The target is a RusA family crossover junction endodeoxyribonuclease from Clostridia.

Target sequence: MAKFKPSEPYKSGVRLITKWCFPRGKHQDGEYRTTKPDTDNLQKMLKDCMTALGFWSDDAFVASEICEKFWAEVSGIYIKVEML

Starting nanobody, numbered sequentially along the chain: QVQLQESGGGLVQAGGSLRLSCAASGGSSIFLTEAWFRQAPGKAREFAAGIATITGKADYEDSVKGRFTISRDNAKNTMYLQMNSLKPEDTAVYYCAASDEYFTGSRRRADFYDYWGKGTQVTVSS

Backbone model:
Amino acid sequence: MAKFKPSEPYKSGVRLITKWCFPRGKHQDGEYRTTKPDTDNLQKMLKDCMTALGFWSDDAFVASEICEKFWAEVSGIYIKVEML
Amino acid sequence: QVQLQESGGGLVQAGGSLRLSCAASGGSSIFLTEAWFRQAPGKAREFAAGIATITGKADYEDSVKGRFTISRDNAKNTMYLQMNSLKPEDTAVYYCAASDEYFTGSRRRADFYDYWGKGTQVTVSS
């Protein structure tokens, strides 16, 4: 029996929503970070990782990106993937 | 709409093993966070194990640490729970759950997950 092909939901396009939250130090919680690292470098790193992990065959299917950098009391990364 | 489907449940003797699977069907979605919850007779549904698909990082409720292993095949969009050294207290309905969101730190609350399976019974006899 032929194996079931994996779902390819990304073929209609993907919106990738990210919030990169850095430890705030003396900055206000939720203040936009306007220093390095650059948002395009962060997004390239993330998309390369997600491609290597098999979320999509080619990150060209990411047709929409929303990327924000913040200083935050709770540091970390928020990611949401929406199918278009 | 996306539907999650568990498989691999059943009856097993104490000390035995089972492997649960959770696959998505009926729609399009990419899941960034997935988990197994369980509900024993007369008890509330509780977190058992979770995985962040981006990092591969697993999180386990204390009573299953060392015995259960959660894993994920992103290409097949399938999550697994390997359950070893099973005990009668592991008897429960096991539910897979998924979210299209990821956030560092918070993955144990049931209200984080928008997609749920119907559950599969695991019964561990002495």
């Amino acid at each position: 029996m032929a194996k079931f092909k994996p779902s390819e939901p990304y073929k209609s396009g993907v919106r990738l929503i990210t919030k990169w939250c850095f430890p705030r130090g003396k900055h206000q919680d939720g203040e936009y970070r306007t220093t390095k690292p650059d948002t395009d470098n962060l997004q390239k790193m993330l998309k390369d990782c997600m491609t290597a992990l098999g979320f999509w065959s080619d990150d060209a299917f990411v047709a929409s990106e929303i990327c924000e950098k913040f200083w935050a009391e709770v540091s970390g990364i928020y990611i949401k993937v929406e199918m278009l | 709409q996306v539907q999650l489907q568990e498989s691999g449940g059943g009856l097993v003797q104490a000390g035995g093993s089972l492997r649960l699977s959770c696959a998505a069907s009926g729609g399009s979605s990419i899941f960034l966070t997935e988990a197994w919850f369980r509900q024993a007779p007369g008890k509330a549904r509780e977190f058992a194990a979770g995985i962040a698909t981006i990092t591969g990082k697993a999180d386990y409720e204390d009573s299953v640490k060392g015995r259960f292993t959660i894993s994920r095949d992103n290409a097949k969009n399938t999550m697994y729970l390997q359950m070893n050294s099973l005990k009668p207290e592991d008897t429960a309905v096991y539910y897979c759950a998924a979210s299209d969101e990821y956030f560092t730190g918070s993955r144990r609350r049931a209200d984080f997950y928008d997609y749920w399976g119907k559950g599969t019974q695991v019964t561990v006899s002495s």

All structures and binding effects here are computed, and none has been measured in a laboratory.

Q: The nanobody's Ser28, in CDR1, only grazes target Met83. What does Ser28→Arg do?

A: The predicted effect is neutral, and the starting design remains the baseline. Arg28 rests against Met83, but the added contact brings no evident benefit.

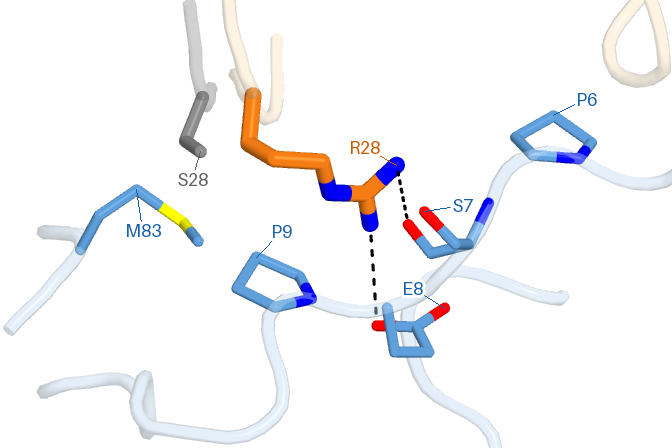
Ser28→Arg near target Pro6, Glu8 and Met83, with the old side chain gray, the new one orange and target residues blue. Each close-up shows one of several predicted models, with close polar atoms joined by dashes; the text follows the consensus of the predictions, so the two can differ.

Q: Binder Ile54 (CDR2) touches target Phe55, while Tyr102 (CDR3) lies against target Ile79 and pairs backbones with it. Ser29 and Thr53 have no lasting contact. What follows from Ser29→Leu + Thr53→Gly + Ile54→Thr + Tyr102→Trp?

A: The set is computed to be highly unfavorable and is dropped. No reliable pose emerges. Reduced nonpolar surface at 54 or extra bulk at 102 could contribute, but neither is tested alone.

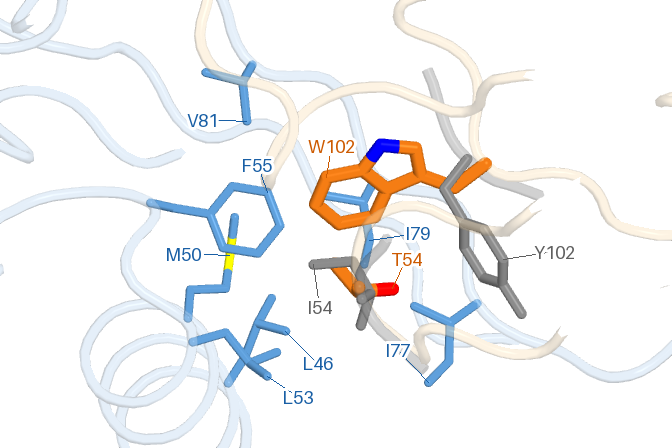
Tyr102→Trp and Ile54→Thr with target Met50, Phe55, Ile77 and Ile79.

Q: Phe31, in CDR1, has no regular partner on the target. How does Phe31→Met fare?

A: The prediction hardly moves, so the baseline stays. Met31 also finds no partner, which probably explains the indifference.

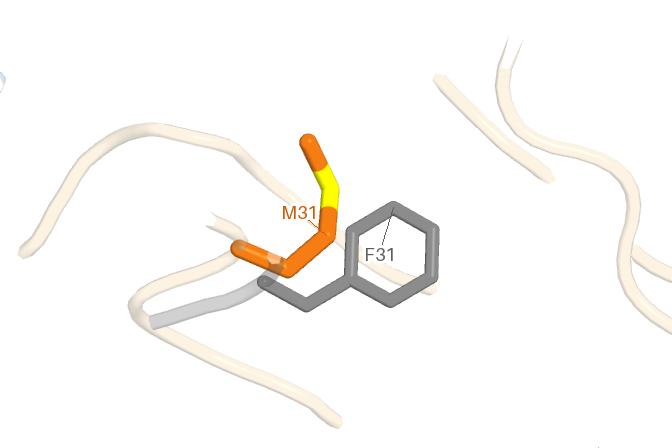
Phe31→Met, with no target residue near enough to draw.

Q: Thr53, in CDR2, makes no steady target contact. What is the effect of Thr53→Leu?

A: The predicted effect is positive, and Leu53 enters the baseline. It packs against target Phe4 and Phe55, and binder Arg72 also meets Phe4. The longer, nonpolar side chain likely covers these aromatic rings better than threonine does.

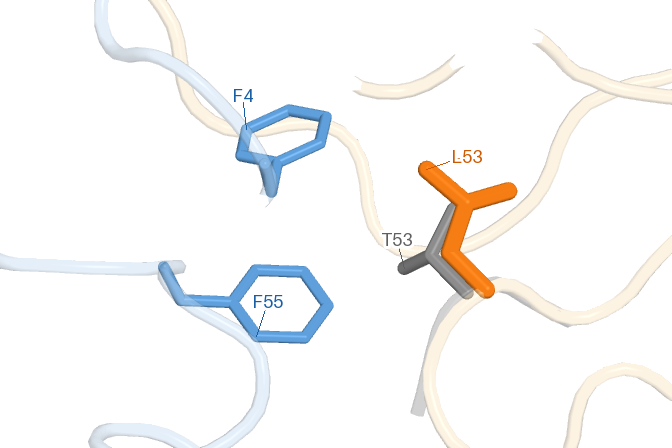
Thr53→Leu with target Phe4 and Phe55.

Q: Binder Ser28 now touches target Glu8, and Leu53 touches Phe4 and Phe55. Binder Glu101 hydrogen-bonds to target Tyr78 and lies against Lys80, while Tyr102 pairs with Ile79. What about Ser28→Thr + Leu53→His + Glu101→Lys + Tyr102→Trp?

A: This step is computed to be strongly unfavorable, leaving the baseline as it is. The model cannot place the binder with confidence. Lys101 might repel target Lys80, though the other mutations could equally be responsible.

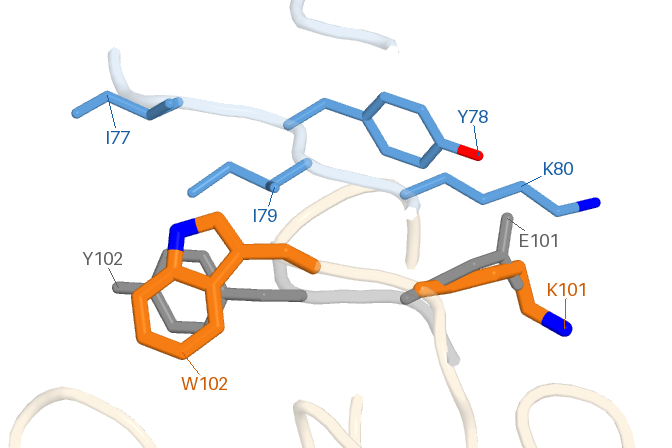
Tyr102→Trp and Glu101→Lys beside target Ile77, Tyr78, Ile79 and Lys80.

Q: In CDR1, Ser29 brushes target Met83 and Glu34 has no steady partner. In CDR3, Asp100 touches target Lys80 and pairs backbones with Val81, while Thr104 touches target Gly76 and hydrogen-bonds to the Ile77 backbone. How does Ser29→Ala + Glu34→Leu + Asp100→Asn + Thr104→Ser turn out?

A: Together they are computed to be favorable, and all four carry forward. Ala29 grazes target Pro6 and Met83, and Leu34 reaches target Phe4, which binder Arg72 and Asn74 release. Ser104 retains its bonds and also packs against Ile77.

Asn100 keeps the old contacts and adds a hydrogen bond to the Val81 backbone, plausibly because an amide can donate one where a carboxylate cannot. The gain cannot be assigned to any one mutation.

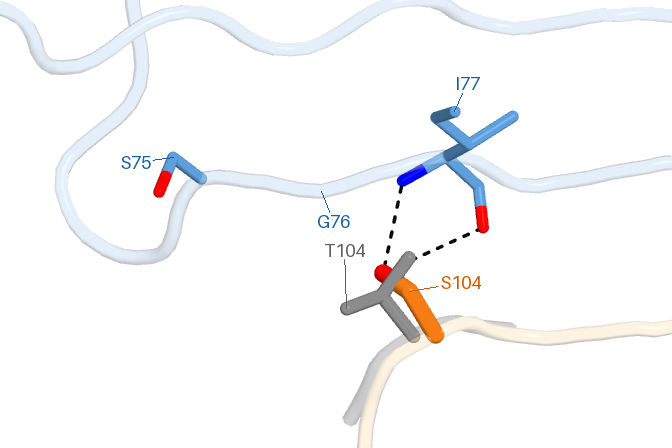
Thr104→Ser with target Ser75, Gly76 and Ile77.

Q: Phe103, in CDR3, leans on target Tyr78. What happens with Phe103→Trp?

A: The predicted effect is positive, making this the new baseline. Trp103 keeps Tyr78 and extends over target Val74, Gly76 and Ile77, although binder Ser104 stops packing against Ile77. The larger ring probably helps by covering more of the strand, where glycine's lack of a side chain leaves room.

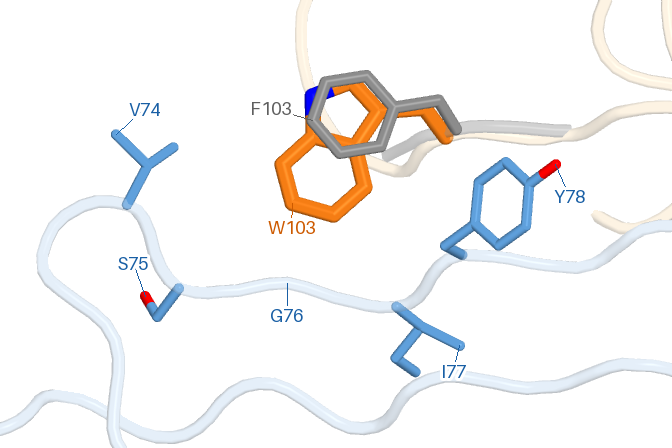
Phe103→Trp with target Val74, Gly76, Ile77 and Tyr78.

Q: Binder Ala29 makes only glancing contact with target Met83. What does Ala29→Phe do?

A: The predicted effect is strongly negative, and alanine stays. No dependable pose is found. A phenyl ring may be too large for this spot, or may disturb the shape of CDR1.

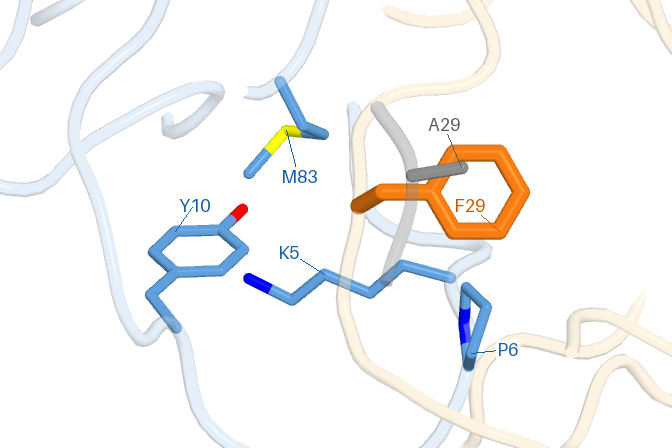
Ala29→Phe near target Lys5, Pro6, Tyr10 and Met83.

Q: Binder Gly27 and Leu34 have no steady contacts in the current baseline. Leu53 touches target Phe55, and Glu101 engages target Tyr78 and Lys80. What comes of Gly27→Asp + Leu34→Val + Leu53→Asp + Glu101→Asp?

A: The combination is computed to be very unfavorable and is discarded. Asp27 finds no partner, Val34 touches target Phe4, and Asp53 and Asp101 keep their predecessors' contacts. However, binder Ile54 loses target Met50, and Asn100 loses Lys80 and its extra bond to Val81. Placing a charge against Phe55 is one plausible cost among the four changes.

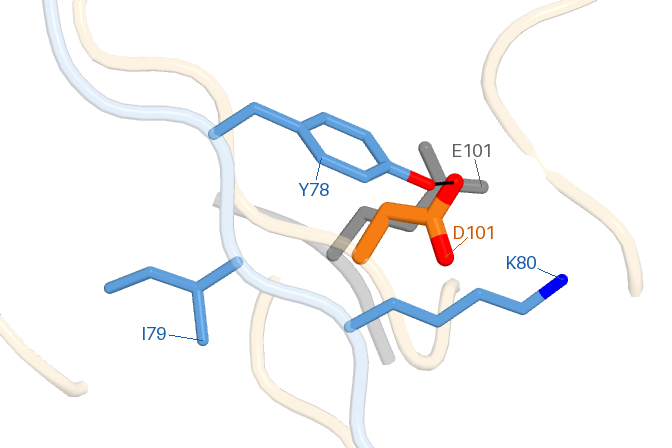
Glu101→Asp with target Tyr78, Ile79 and Lys80.

Q: Binder Ala29 skims target Met83 and Leu53 meets target Phe55, while Leu34 and Arg108 (CDR3) lack steady partners. How does Ala29→Ser + Leu34→Glu + Leu53→Thr + Arg108→Leu compare?

A: The predicted effect is negative, so the baseline holds. Ser29 grazes target Tyr10, Glu34 and Leu108 make no steady contact, and binder Ile54 loses target Met50. Thr53 still reaches Phe55, but undoing the helpful leucine probably contributes to the decline.

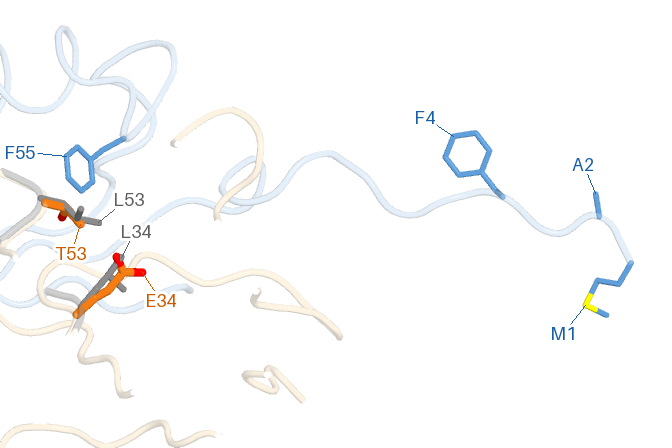
Leu53→Thr and Leu34→Glu near target Met1, Phe4 and Phe55.

Q: Binder Tyr102 packs against target Ile79 and hydrogen-bonds to it through the backbone. What does Tyr102→Phe change?

A: It is computed to be neutral and is not adopted. Phe102 preserves both interactions, suggesting that the hydroxyl adds little.

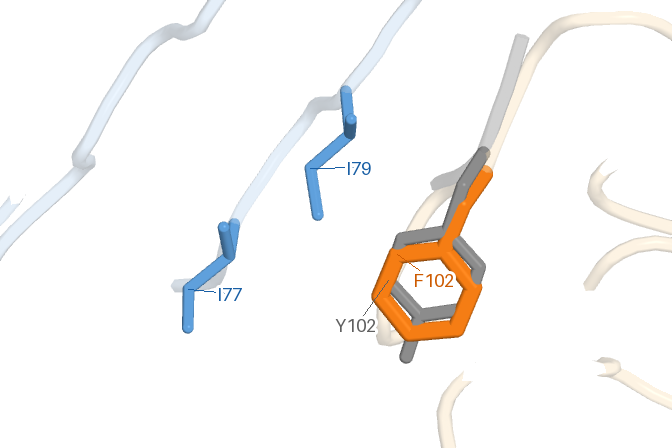
Tyr102→Phe with target Ile77 and Ile79.

Q: Leu32, in CDR1, sits against target Phe55, Ile79 and Val81. Binder Leu53 touches Phe55, Tyr102 pairs with Ile79, and Gly27 has no partner. What is the result of Gly27→Asn + Leu32→Phe + Leu53→Asn + Tyr102→Ser?

A: The predicted effect is severely negative, and none is kept. The pose becomes uncertain. Three contacts with the target's hydrophobic patch are altered at once, so crowding at 32 cannot be separated from lost nonpolar surface at 53 and 102.

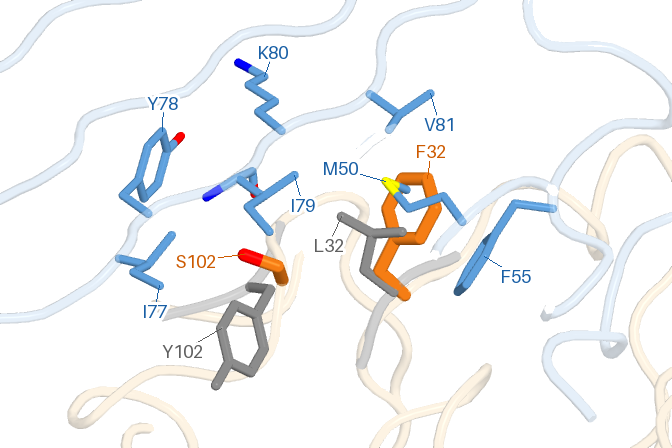
Leu32→Phe and Tyr102→Ser with target Met50, Phe55, Ile79 and Val81.

Q: Ile30, in CDR1, nestles among target Tyr10, Phe55, Val81 and Met83. How does Ile30→Lys fare?

A: It is computed to be highly unfavorable, so isoleucine remains. Lys30 retains only Val81 and Met83, while binder Ile54 loses target Met50 and Trp103 loses target Val74. A charged, flexible chain likely fits this nonpolar site poorly, and the distant losses suggest that the whole binder shifts.

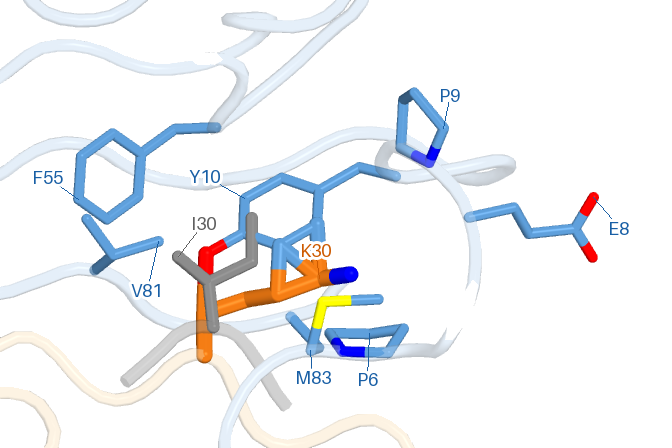
Ile30→Lys with target Tyr10, Phe55, Val81 and Met83.

Q: Binder Ser28 grazes target Pro6 and Met83, and Phe31 now touches target Phe4. Asn100 engages target Lys80 and Val81, and Glu101 engages Tyr78 and Lys80. What about Ser28→Arg + Phe31→Tyr + Asn100→Glu + Glu101→Met?

A: The predicted effect is strongly negative, and the baseline is unchanged. No convincing pose results. Arg28 was harmless in an earlier setting, so suspicion falls more on the others, particularly the loss of hydrogen-bonding groups suited to positions 100 and 101.

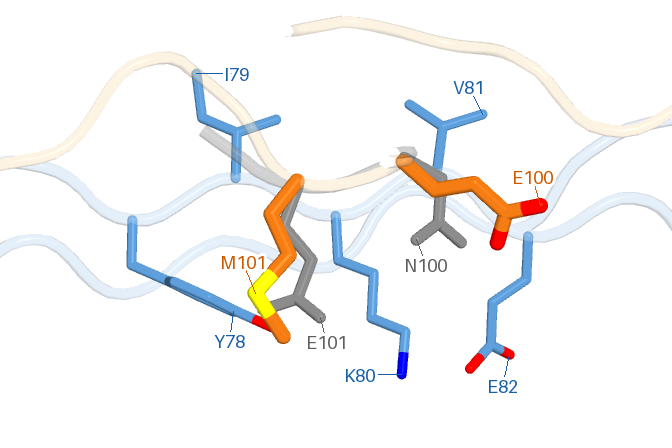
Asn100→Glu and Glu101→Met beside target Tyr78, Lys80 and Val81.

Q: Gly26, in CDR1, has no steady contact with the target. What does Gly26→Tyr do?

A: The computed effect is negligible, and glycine stays. Tyr26 reaches target Ser7, but this peripheral contact apparently adds little.

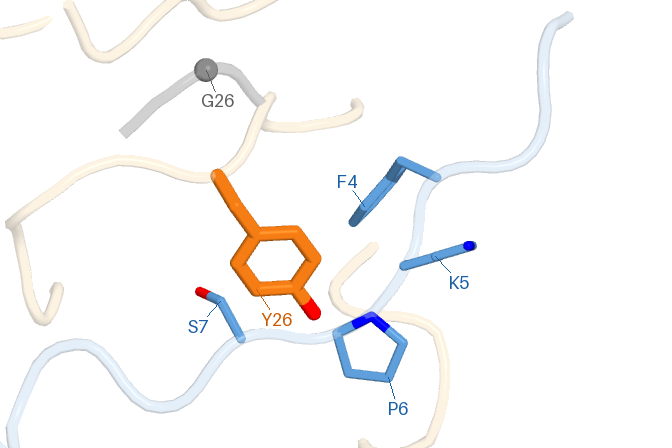
Gly26→Tyr near target Phe4, Lys5, Pro6 and Ser7.

Q: Binder Ala29 lightly brushes target Met83. What is the effect of Ala29→Ser alone?

A: It is computed to be neutral, so Ala29 is retained. Ser29 grazes target Pro6 and Met83. Either small residue seems to fit, which suggests that the earlier combined gain came from positions 34, 100 or 104.

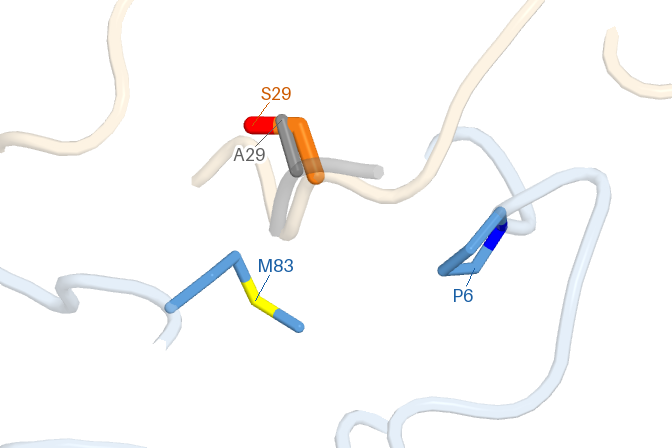
Ala29→Ser with target Pro6 and Met83.

Q: Binder Phe31 touches target Phe4, Glu101 engages target Tyr78 and Lys80, and Tyr102 pairs with Ile79. Leu34 has no steady partner. How does Phe31→Lys + Leu34→Glu + Glu101→Arg + Tyr102→Pro turn out?

A: This step is computed to be very unfavorable and is set aside. The binder has no trustworthy pose. Proline lacks the backbone NH used in strand pairing, and Arg101 brings positive charge near Lys80. Both are plausible causes, though neither is isolated.

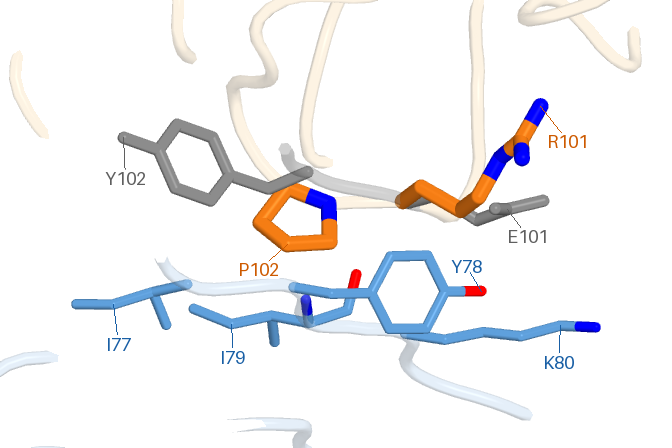
Tyr102→Pro and Glu101→Arg beside target Ile77, Tyr78, Ile79 and Lys80.

Q: Binder Leu32 contacts target Phe55, Ile79 and Val81. What happens with Leu32→Gly?

A: The predicted effect is strongly negative, and leucine stays. Gly32 makes no steady contact. Binder Ile30, Leu53 and Ile54 lose target Met83, Phe55 and Met50, respectively. Binder Ala29 gains target Pro6 and Trp103 gains Ser75, without making up the loss. Leu32 probably anchors the surrounding hydrophobic cluster.

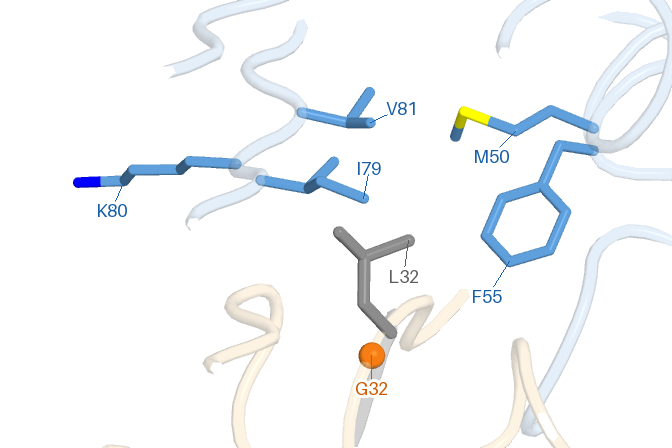
Leu32→Gly with target Met50, Phe55, Ile79 and Val81.

The best design overall carries Ser29→Ala + Glu34→Leu + Thr53→Leu + Asp100→Asn + Phe103→Trp + Thr104→Ser. Its predicted binding is far better than that of the starting nanobody, and its interface is modelled with confidence.

Final sequence: QVQLQESGGGLVQAGGSLRLSCAASGGSAIFLTLAWFRQAPGKAREFAAGIALITGKADYEDSVKGRFTISRDNAKNTMYLQMNSLKPEDTAVYYCAASNEYWSGSRRRADFYDYWGKGTQVTVSS

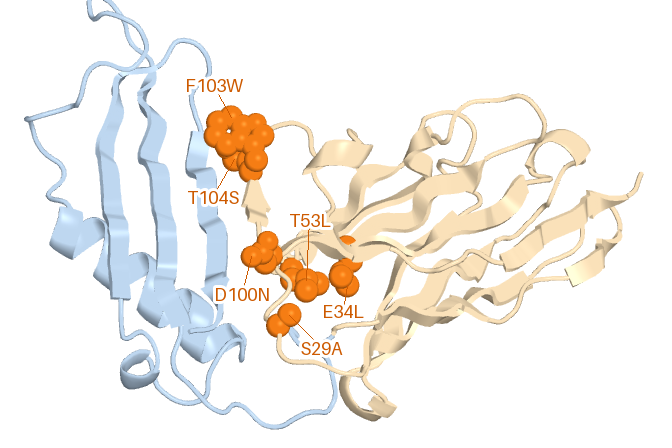
The final complex, with the target pale blue, the binder pale orange and side chains that differ from the start as orange spheres.

The predictions favor a binder that covers the target's hydrophobic patch around Phe55, Ile79 and Val81. Binder Ile30 and Leu32 are central, supported by Leu53 and Ile54, and medium-sized aliphatic side chains suit these positions. Binder Phe31 and the framework's Ala24 and Asn77 also touch target Phe4.

They also favor a CDR3 that pairs with the target strand from Ile77 to Val81 through the backbones of binder residues 100, 102 and 104. Tryptophan is preferred over phenylalanine at 103, and either tyrosine or phenylalanine serves at 102. Asn100 and Ser104 hydrogen-bond to the target backbone, and Glu101 sits by target Tyr78 and Lys80, although their individual contributions are untested.

The clearest changes to avoid are lysine at binder position 30, glycine at 32 and a bulky ring at 29, where alanine or serine fits. Polar residues at 53, positive charge at 101, and tryptophan, serine or proline at 102 are also suspect, though the evidence comes mostly from combined mutations. Extra peripheral contacts from positions 26 and 28 bring no predicted gain.